Shikimate kinase and a nanobody: judging substitutions at an interface

The target is shikimate kinase from Alkalibacterium. Every structure and every change in binding described here is computed; none has been measured. Residues are numbered sequentially along each chain.

Target sequence: MTNILLIGLTGSGKTTVGQALSEQLNLTFTDMDAYIEERAGQRIPVLFEKGENHFRELESKACRELAQQSGQVISTGGGAVVRQENHPWLKQDSFIIWLNRPVEQIARDIDTGHRPLLKDGVDRLYALYAKRKDLYAELADLVVDNSGSLEETLELILSQLPETLRKGDKR

Starting nanobody, the first working design: QVQLVESGGGLVQAGGSLRLSCAASGFISSRGVMYWYRQAPGKEREWVAAIAIRTGRTEYADSVKGRFTISRDNAKNTVYLQMNSLKPEDTAVYYCYVYNGEDYWGQGTQVTVSA

In silico complex, binder last:
């Protein structure tokens, strides 16, 4: 059974697209950031105050725990690709979609008050993109431009998914 | 309950080769991933390589790409690490690891690479 993973920067639309996609495919939707917060009992900004490495260890744990399940659309954290040791779990029986939303659109729409990696503004967003784009490209089975409407993005994804994933939940 | 037993470690000169084995007993989910980690004296344990059980997909740490190869035999319960072009910095205790609802670690096997 295959999971569908959405990767990309914070603010690239992974949660919104992921929720809509899971509804279309009748699959469970999982938000990795929400999963981490529930398991840790703390909000992500608080976890980052303890150190980025502390958060990354929780993120790695989430990767392997979620990989034990199937039939999900998973909105991954924007930094889930950072540690190479996560890559086997991200790739395990999964179809990985990079939602590549133009950074300038992310910058216009994002509420930096809730995202600790973006607290210092747009310059950090561009730096994150430059740092991570090759990792996203390497991992992705499909790259989807998310510059248009949700409907346009879903049509692009659905037209390019393997037929087994489009025809329903294999669980 | 999973048990992991490593073997194949030893002393080898730089440029040499060793093949490590990890024999697993017990049930391991087809959705599992088997790992090799290593820990040098005074250092934190670091990831080396991984192989996905269902797909056979492999991943490697940058420090070992092109020199090390992880593989599994058709019985699904033994994983190998072929280590070629060994360097003194490869000296470490090598551990087999799997996550299967819980963390399972082997006891480790010593690899020593002399100059």
């Amino acid at each position: 059974m295959t999971n569908i993973l959405l990767i990309g920067l914070t603010g690239s639309g992974k949660t919104t697209v992921g929720q809509a996609l899971s509804e279309q495919l009748n699959l469970t939707f999982t938000d990795m950031d929400a999963y981490i917060e529930e398991r840790a009992g703390q909000r992500i900004p608080v976890l980052f105050e303890k150190g980025e490495n502390h958060f990354r260890e929780l993120e790695s744990k989430a990767c392997r725990e979620l990989a034990q399940q199937s039939g999900q659309v998973i909105s991954t954290g924007g930094g889930a690709v950072v540690r190479q040791e996560n890559h086997p779990w991200l790739k395990q029986d999964s179809f990985i979609i990079w939602l590549n939303r133009p950074v300038e659109q992310i910058a216009r729409d994002i509420d930096t008050g809730h995202r600790p990696l973006l607290k210092d503004g747009v310059d950090r967003l561009y730096a994150l993109y430059a740092k991570r784009k090759d990792l996203y490209a390497e991992l992705a089975d499909l790259v989807v431009d998310n510059s248009g409407s949700l409907e346009e993005t879903l049509e692009l994804i659905l037209s390019q998914l393997p037929e087994t994933l489009r025809k329903g939940d294999k669980r | 309950q999973v048990q992991l037993v490593e073997s194949g470690g030893g002393l080898v000169q730089a440029g040499g080769s060793l093949r490590l084995s990890c024999a697993a007993s017990g049930f391991i989910s087809s959705r599992g991933v088997m790992y090799w980690y290593r820990q040098a004296p005074g250092k934190e344990r670091e990831w080396v390589a991984a192989i996905a059980i269902r797909t056979g997909r492999t991943e490697y740490a940058d420090s070992v790409k092109g020199r090390f190869t992880i593989s599994r035999d058709n019985a699904k319960n033994t994983v190998y690490l072929q280590m070629n072009s060994l360097k003194p910095e490869d000296t470490a205790v090598y551990y087999c690891y799997v996550y299967n609802g819980e963390d399972y670690w082997g006891q480790g096997t010593q690899v020593t690479v002399s100059a």

Mutant 1. Is binding to the target preserved, improved, or reduced following D103L, a substitution in the binder's CDR3?

Result: Reduced, and by a large margin, according to the prediction. In the working design, the negatively charged D103 forms a salt bridge with the target's R64. The model finds no reliable placement for the mutant, so L103 has no contacts that can be read. A likely reason is that leucine carries no charge to pair with arginine. D103 stays.

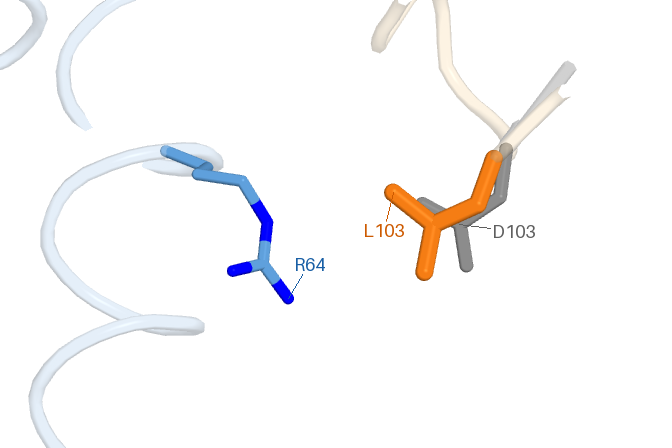
Close-up of D103L with the target's R64; the old side chain is gray, the new one orange and the target blue. In every panel, a dashed line is a polar contact in that particular model; only those that persist from model to model count as bonds in the text.

Mutant 2. Tell me if R57D, a substitution in the binder's CDR2, compromises binding.

Result: Yes, binding is predicted to be compromised, though not drastically. R57 lies against the target's K91 in the working design, while D57 makes no lasting contact with the target. Aspartate's charge is opposite to that of K91, so a new attraction might have been hoped for, but none appears. Perhaps the shorter side chain simply covers less of the target. R57 stays.

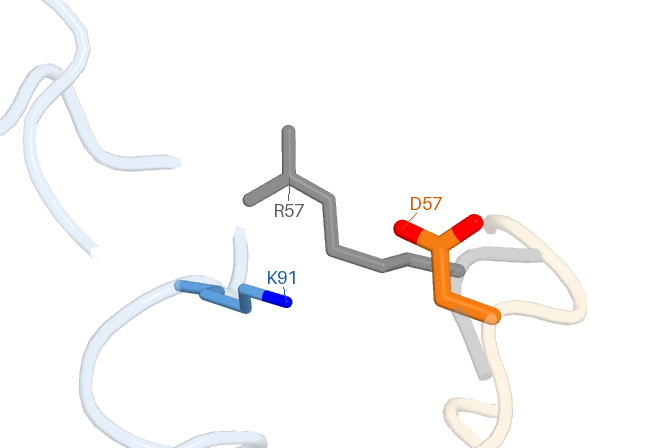
Close-up of R57D with the target's K91.

Mutant 3. Would the binder bind better or worse after two substitutions made together, S29T in CDR1 and A52I in CDR2?

Result: Better, by prediction, and both substitutions enter the working design. The clearer change is at position 52. A52 only grazes the target's Q92, whereas I52 rests against P88, K91 and Q92. T29 makes a slight contact with Q68, where S29 had no steady one. Elsewhere, the binder's R31 gains contact with Q68, Y99 loses contact with E65, and E59 comes near the like-charged E138 of the target. The larger, greasier isoleucine probably helps by covering more surface, but the pair was tested together, so neither substitution can take sole credit.

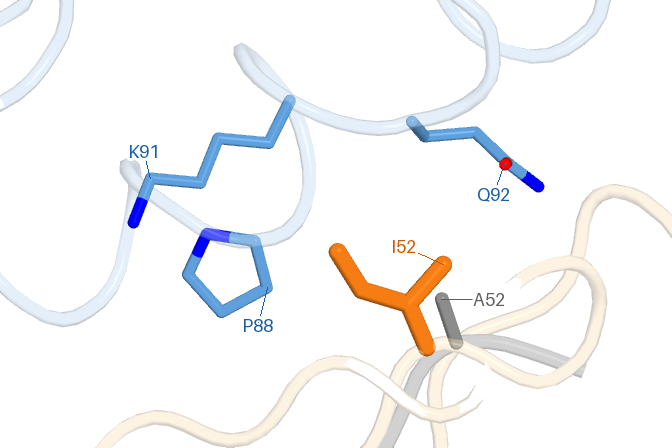
Close-up of A52I with the target's P88, K91 and Q92.

Mutant 4. Does Y99F, in CDR3, improve binding to the target?

Result: No, it is predicted to make binding worse. The substitution removes only a hydroxyl group and keeps the aromatic ring. Y99 sits against the target's R64, Q68 and W89; F99 keeps all three neighbours and adds E65. The contacts therefore don't explain the loss. They suggest only that the hydroxyl matters in some way they do not capture. Y99 stays.

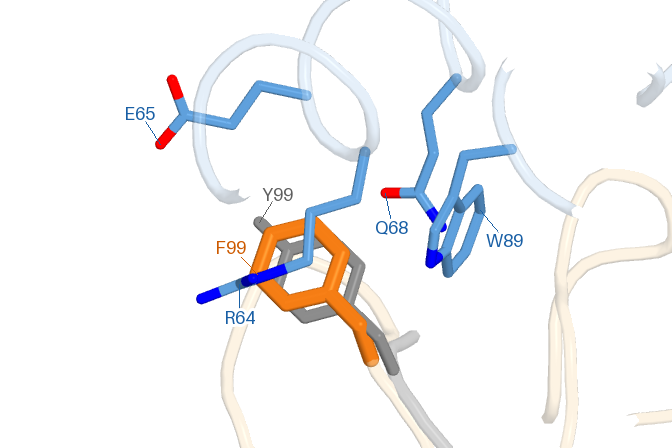
Close-up of Y99F with the target's R64, E65, Q68 and W89.

Mutant 5. If the variant carrying both S30I in CDR1 and Y99F in CDR3 were made, would it lose grip on the target?

Result: Yes, its grip is predicted to loosen. At position 30, serine and isoleucine alike make only a slight contact with the target's Q92, so the bulkier side chain gains nothing visible. F99 again touches R64, E65, Q68 and W89. Since Y99F alone is already predicted to be unfavorable, the simplest reading is that S30I does not make up for it. Neither substitution is kept.

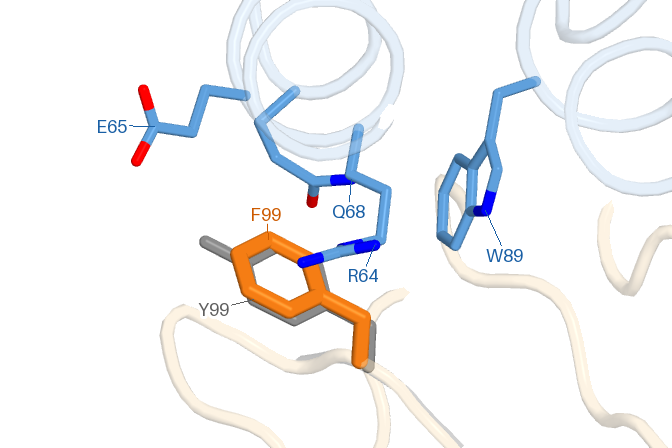
Close-up of Y99F, from the mutant that also carries S30I, with the target's R64, E65, Q68 and W89.

Mutant 6. Is binding to the target preserved, improved, or reduced following T29I in CDR1?

Result: Reduced, with a large predicted loss. T29 makes only a light contact with the target's Q68, and the model cannot settle on a placement for the mutant. So small a contact does not account for so large an effect. Isoleucine does lack threonine's hydroxyl, which may matter beside a polar glutamine, but that is a tentative inference. T29 stays.

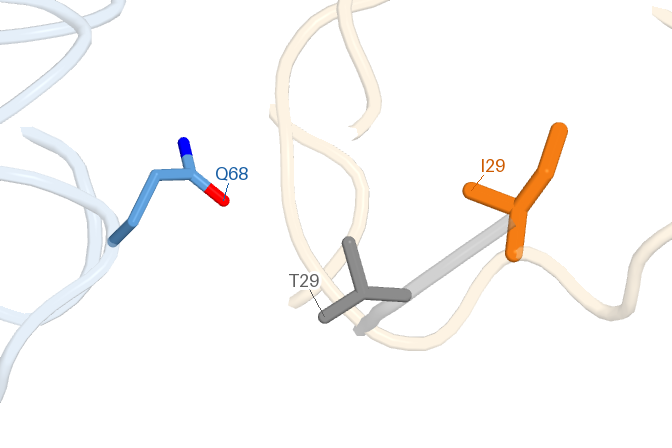
Close-up of T29I, laid onto the earlier design's pose, with the target's Q68.

Mutant 7. Tell me if V33A in CDR1 together with A50I in CDR2 compromises binding.

Result: Yes, the prediction is weaker binding. V33 rests on the target's P88 and W89, and A33 keeps only W89. A50 touches P88, and I50 adds W89. Nearby, I52 also gains W89 and R57 gains P88. R31, however, loses its side chain's hydrogen bond to the backbone of Q69, its own backbone's hydrogen bond to Q92, and its packing against D93, while gaining a backbone hydrogen bond to Q68. It may be that added greasy contact does not repay the polar contacts lost around R31. The two substitutions cannot be separated, and neither is kept.

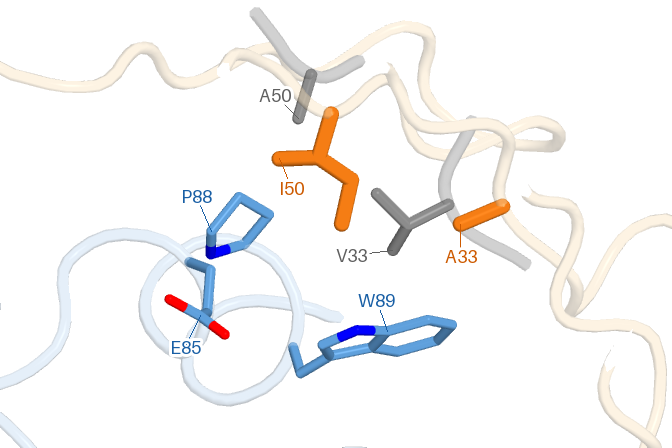
Close-up of V33A and A50I with the target's E85, P88 and W89.

Mutant 8. Would the binder bind better or worse after R31Q in CDR1, R54Y in CDR2 and E59Y in CDR2, all at once?

Result: Worse, and by a wide margin in the prediction. R31 is a busy residue: its side chain hydrogen-bonds to the backbone of the target's A67, Q68 and Q69 and forms a salt bridge with D93. Q31 retains only a backbone hydrogen bond to Q92. R54 also pairs with D93, while Y54 finds no steady contact. E59 gives up its salt bridge with K91, and Y59 sits on H87 and P88 instead. A new hydrogen bond from the binder's Y37 to E85 does not rescue the design. The plainest inference is that D93 has lost both of its positive partners, though the share of each substitution is unknown. All three are dropped.

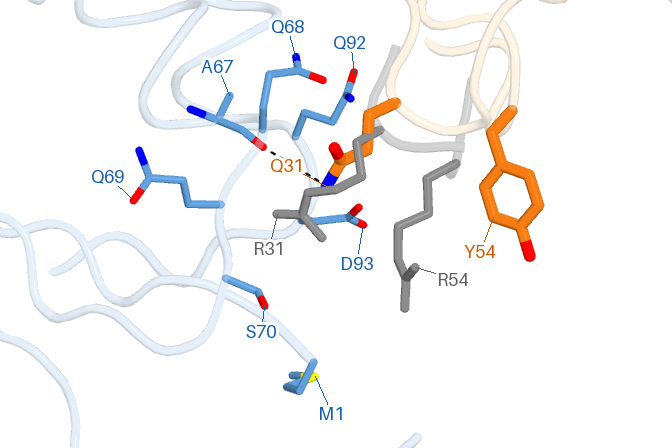
Close-up of R31Q and R54Y with the target's M1, A67, Q68, Q69, S70, Q92 and D93.

Mutant 9. Does the combination of R31K in CDR1 with I52Q and R54K in CDR2 improve binding to the target?

Result: No, it is predicted to make binding worse. Positive charge is preserved at both 31 and 54, yet K31 loses the salt bridge with D93 and the side-chain hydrogen bonds to the backbone of A67, Q68 and Q69. K54 does keep its salt bridge with D93. Q52 exchanges isoleucine's packing on P88, K91 and Q92 for one hydrogen bond to the backbone of P88. Lysine has fewer hydrogen-bonding groups than arginine, which may be part of the cost, but three substitutions changed together. None is carried forward.

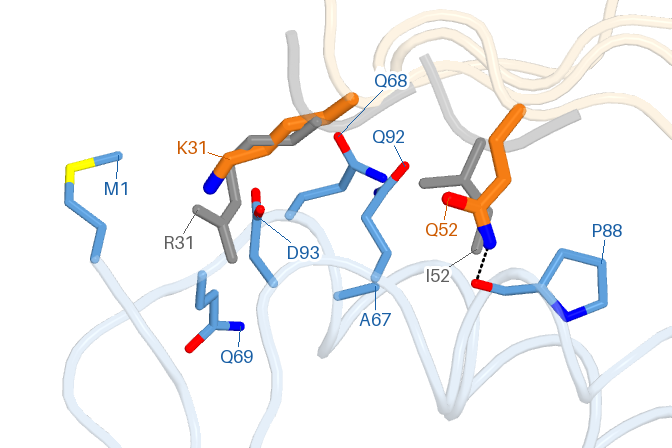
Close-up of R31K and I52Q with the target's M1, A67, Q68, Q69, P88, Q92 and D93.

Mutant 10. If the variant with R31K in CDR1 and Y99N in CDR3 were made, would it lose grip on the target?

Result: Yes, its grip is predicted to loosen greatly. The model gives no dependable placement, so no new contacts can be described. What is at stake is clear from the working design: R31 engages A67, Q68, Q69, S70, Q92 and D93 of the target, and Y99 lies against R64, Q68 and W89. Asparagine has no aromatic ring to cover those residues, a plausible cause, but the pair cannot be untangled here. R31 and Y99 stay.

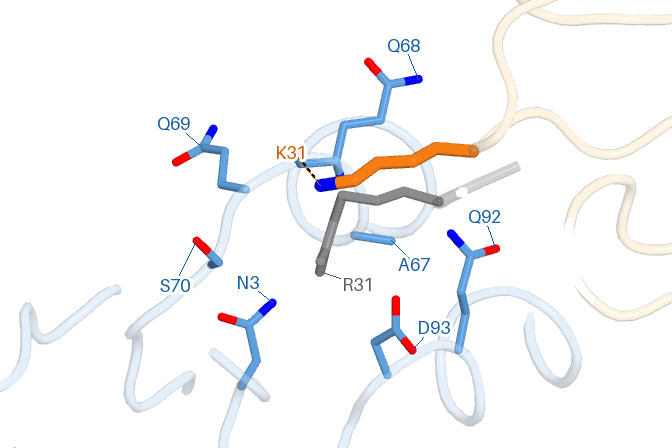
Close-up of R31K, from the mutant that also carries Y99N, with the target's N3, A67, Q68, Q69, S70, Q92 and D93.

Mutant 11. Is binding to the target preserved, improved, or reduced following Y99Q in CDR3, this time as a single substitution?

Result: Reduced, and the predicted loss is large. Y99 packs against the target's R64, Q68 and W89; with Q99, the model no longer places the binder with any confidence. Glutamine is polar and has no ring, so it probably cannot replace tyrosine's broad aromatic surface. Y99 stays.

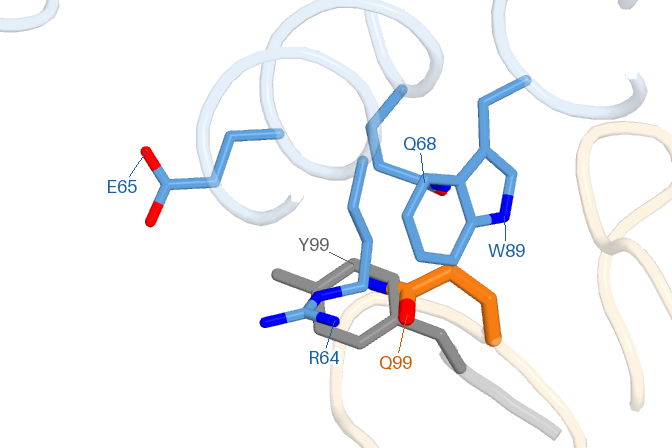
Close-up of Y99Q with the target's R64, E65, Q68 and W89.

Mutant 12. Tell me if Y35N, in CDR1, compromises binding.

Result: It doesn't; the prediction is that it strengthens it. N35 joins T29 and I52 in the working design. On its own account the position loses a good deal: Y35 packs on P88 and W89, hydrogen-bonds to W89, and hydrogen-bonds to the backbone of E85, while N35 only brushes W89. The gains lie in neighbouring binder residues. Y37 now hydrogen-bonds to E85, W47 packs on P88, and the backbone of R31 hydrogen-bonds to Q68. E59 is also no longer close to the like-charged E138. Perhaps the smaller side chain leaves room for these neighbours to engage.

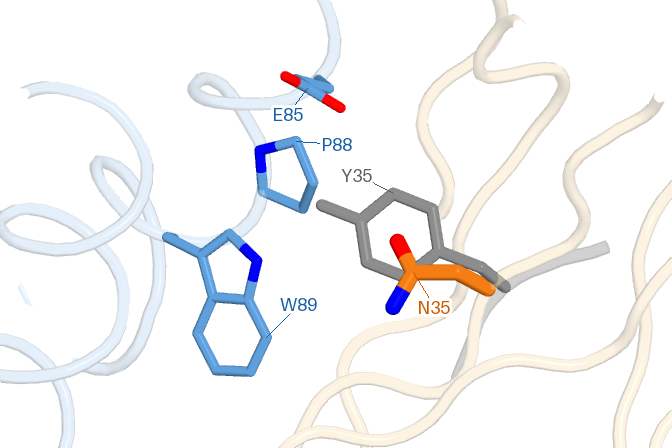
Close-up of Y35N with the target's E85, P88 and W89.

Mutant 13. Would the binder bind better or worse after T29S, in CDR1?

Result: Neither; predicted binding is about the same. S29 grazes the target's Q68 much as T29 does. The backbone hydrogen bond from R31 to Q68 disappears, without a noticeable predicted penalty. Serine and threonine both carry a hydroxyl, which may be why they are interchangeable here. With no gain to justify a change, T29 stays.

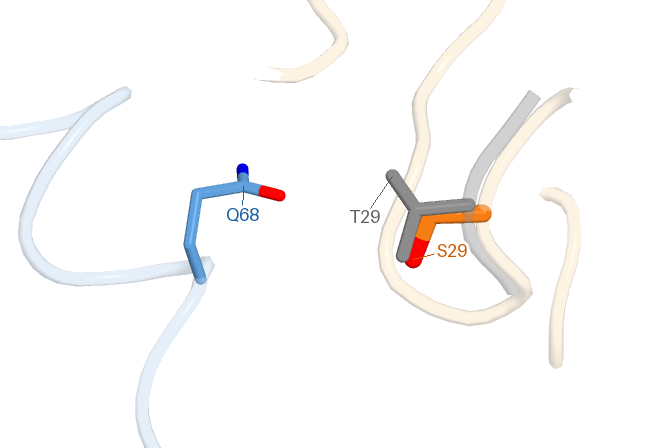
Close-up of T29S with the target's Q68.

Mutant 14. Does the CDR1 triple substitution R31K, V33I and N35I improve binding to the target?

Result: No, it is predicted to make binding much worse. K31 keeps the salt bridge with D93 and its contact with Q68, but loses the side-chain hydrogen bonds to the backbone of A67 and Q69. I33 touches P88 and W89, just as V33 does, and I35 gains packing on W89. Further away, Y37 loses its hydrogen bond to E85, Y97 its contact with R64, and D103 its salt bridge with R64. Added greasy bulk seems a poor exchange for that many polar contacts, although no single substitution can be blamed. The working design is unchanged.

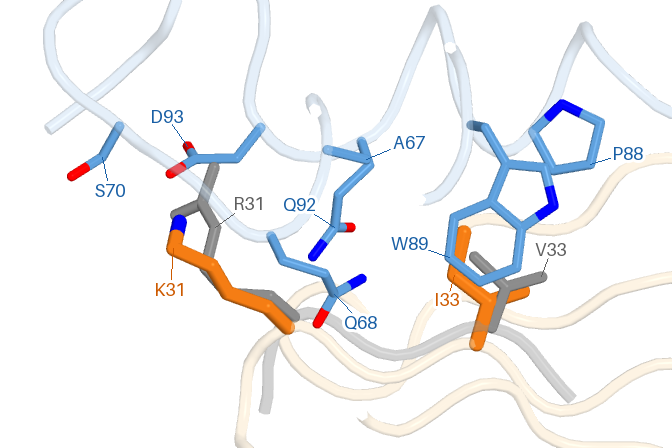
Close-up of R31K and V33I with the target's A67, Q68, S70, P88, W89, Q92 and D93.

Mutant 15. If the variant with S30R in CDR1, I53V in CDR2 and N100Q in CDR3 were made, would it lose grip on the target?

Result: No, its grip is predicted to stay about the same. R30 lightly touches the target's Q92, Q100 lightly touches Q68, and position 53 has no steady contact before or after. Two other interactions vanish: the backbone hydrogen bond from R31 to Q68 and the salt bridge between D103 and R64. The likely reason for so little change is that all three positions lie at the margin of the interface. None of the substitutions is adopted.

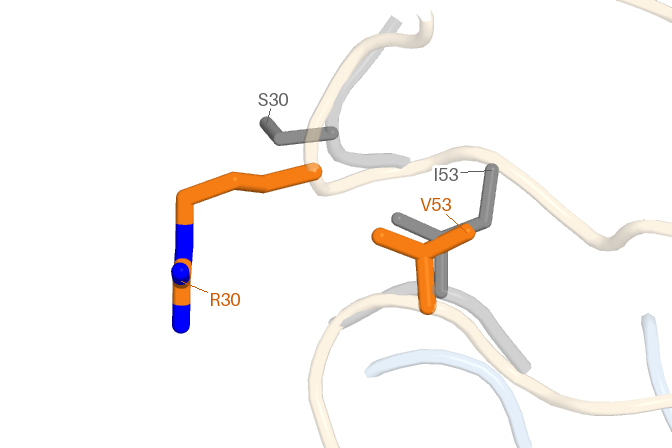
Close-up of S30R and I53V, with no target residue close enough to be drawn.

Mutant 16. Is binding to the target preserved, improved, or reduced following Y99E in CDR3?

Result: Reduced, by a large predicted margin. E99 does form a salt bridge with the target's R64 and still touches R64 and W89, but Y99's contacts with E65 and Q68 are gone. The salt bridge from D103 to R64 and the backbone hydrogen bond from R31 to Q68 are lost too. One new charge pair apparently does not compensate for a missing aromatic ring. Y99 stays.

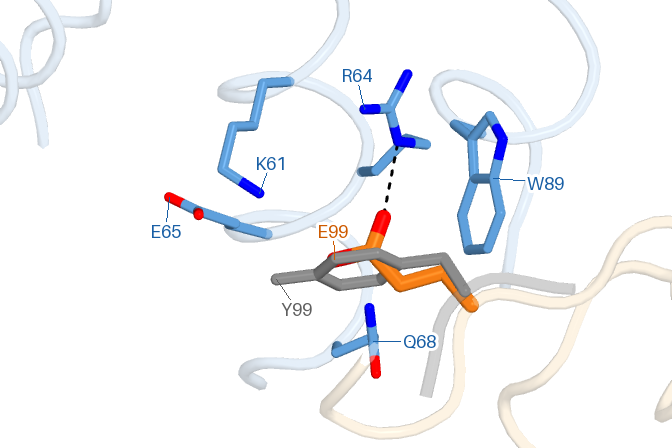
Close-up of Y99E with the target's K61, R64, E65, Q68 and W89.

Mutant 17. Tell me if G32S in CDR1, with G56D and E59F in CDR2, compromises binding.

Result: It doesn't; binding is predicted to improve, and all three substitutions are carried forward. E59 packs on P88 and K91 and pairs with K91 through a salt bridge. F59 gives up that pairing but packs on H87, P88 and K91. S32 makes light contacts with Q68 and W89, where G32 touched only W89, and position 56 has no steady contact either way. The backbones of Y99 and G101 each gain a hydrogen bond to Q68, while that of R31 loses one. Phenylalanine's larger nonpolar surface may suit P88, but the three substitutions were not tested apart.

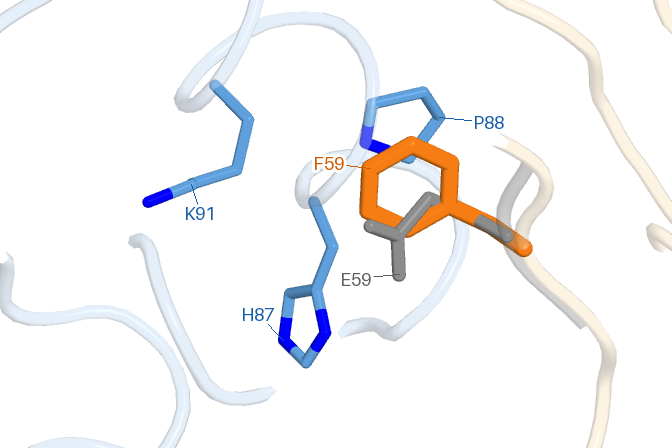
Close-up of E59F with the target's H87, P88 and K91.

The working design after mutant 17 is the best overall, and its binding is predicted to be far better than the starting nanobody's. It carries S29T, G32S, Y35N, A52I, G56D and E59F.

Final design: QVQLVESGGGLVQAGGSLRLSCAASGFITSRSVMNWYRQAPGKEREWVAAIIIRTDRTFYADSVKGRFTISRDNAKNTVYLQMNSLKPEDTAVYYCYVYNGEDYWGQGTQVTVSA

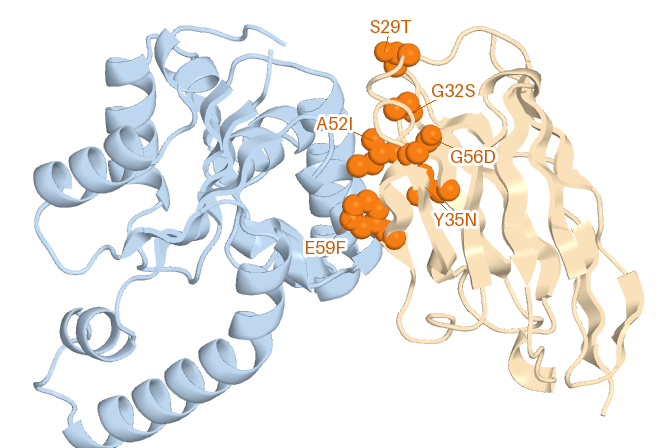
The whole final complex, with the target pale blue, the binder pale orange, and the side chains that differ from the start shown as orange spheres.

What does this target want from a binder? The predictions favor a tyrosine at position 99, against R64, E65, Q68 and W89. Phenylalanine, glutamine and glutamate each look worse there on their own, so both the ring and the hydroxyl seem worth keeping. They also favor arginine at 31, which reaches D93 and the backbone of A67 and Q69. Lysine and glutamine appear there only in losing combinations, so that preference is likely but not isolated.

Around P88, K91 and Q92, nonpolar side chains look suitable: isoleucine at 52 and phenylalanine at 59, both with shared credit. More grease is not always better, since isoleucine at 29 is predicted to be very harmful, while threonine and serine there are about equal. At 35, small asparagine is favored over tyrosine, apparently because its neighbours then engage the target more fully.

Charge deserves care. Aspartate at 57 is unfavorable despite facing K91. Leucine at 103 is strongly unfavorable, yet the salt bridge from D103 to R64 can disappear with little predicted effect, so that bridge alone may not explain the residue's value. Finally, avoid trading several polar contacts for one new greasy or charged one; the predictions seldom reward it.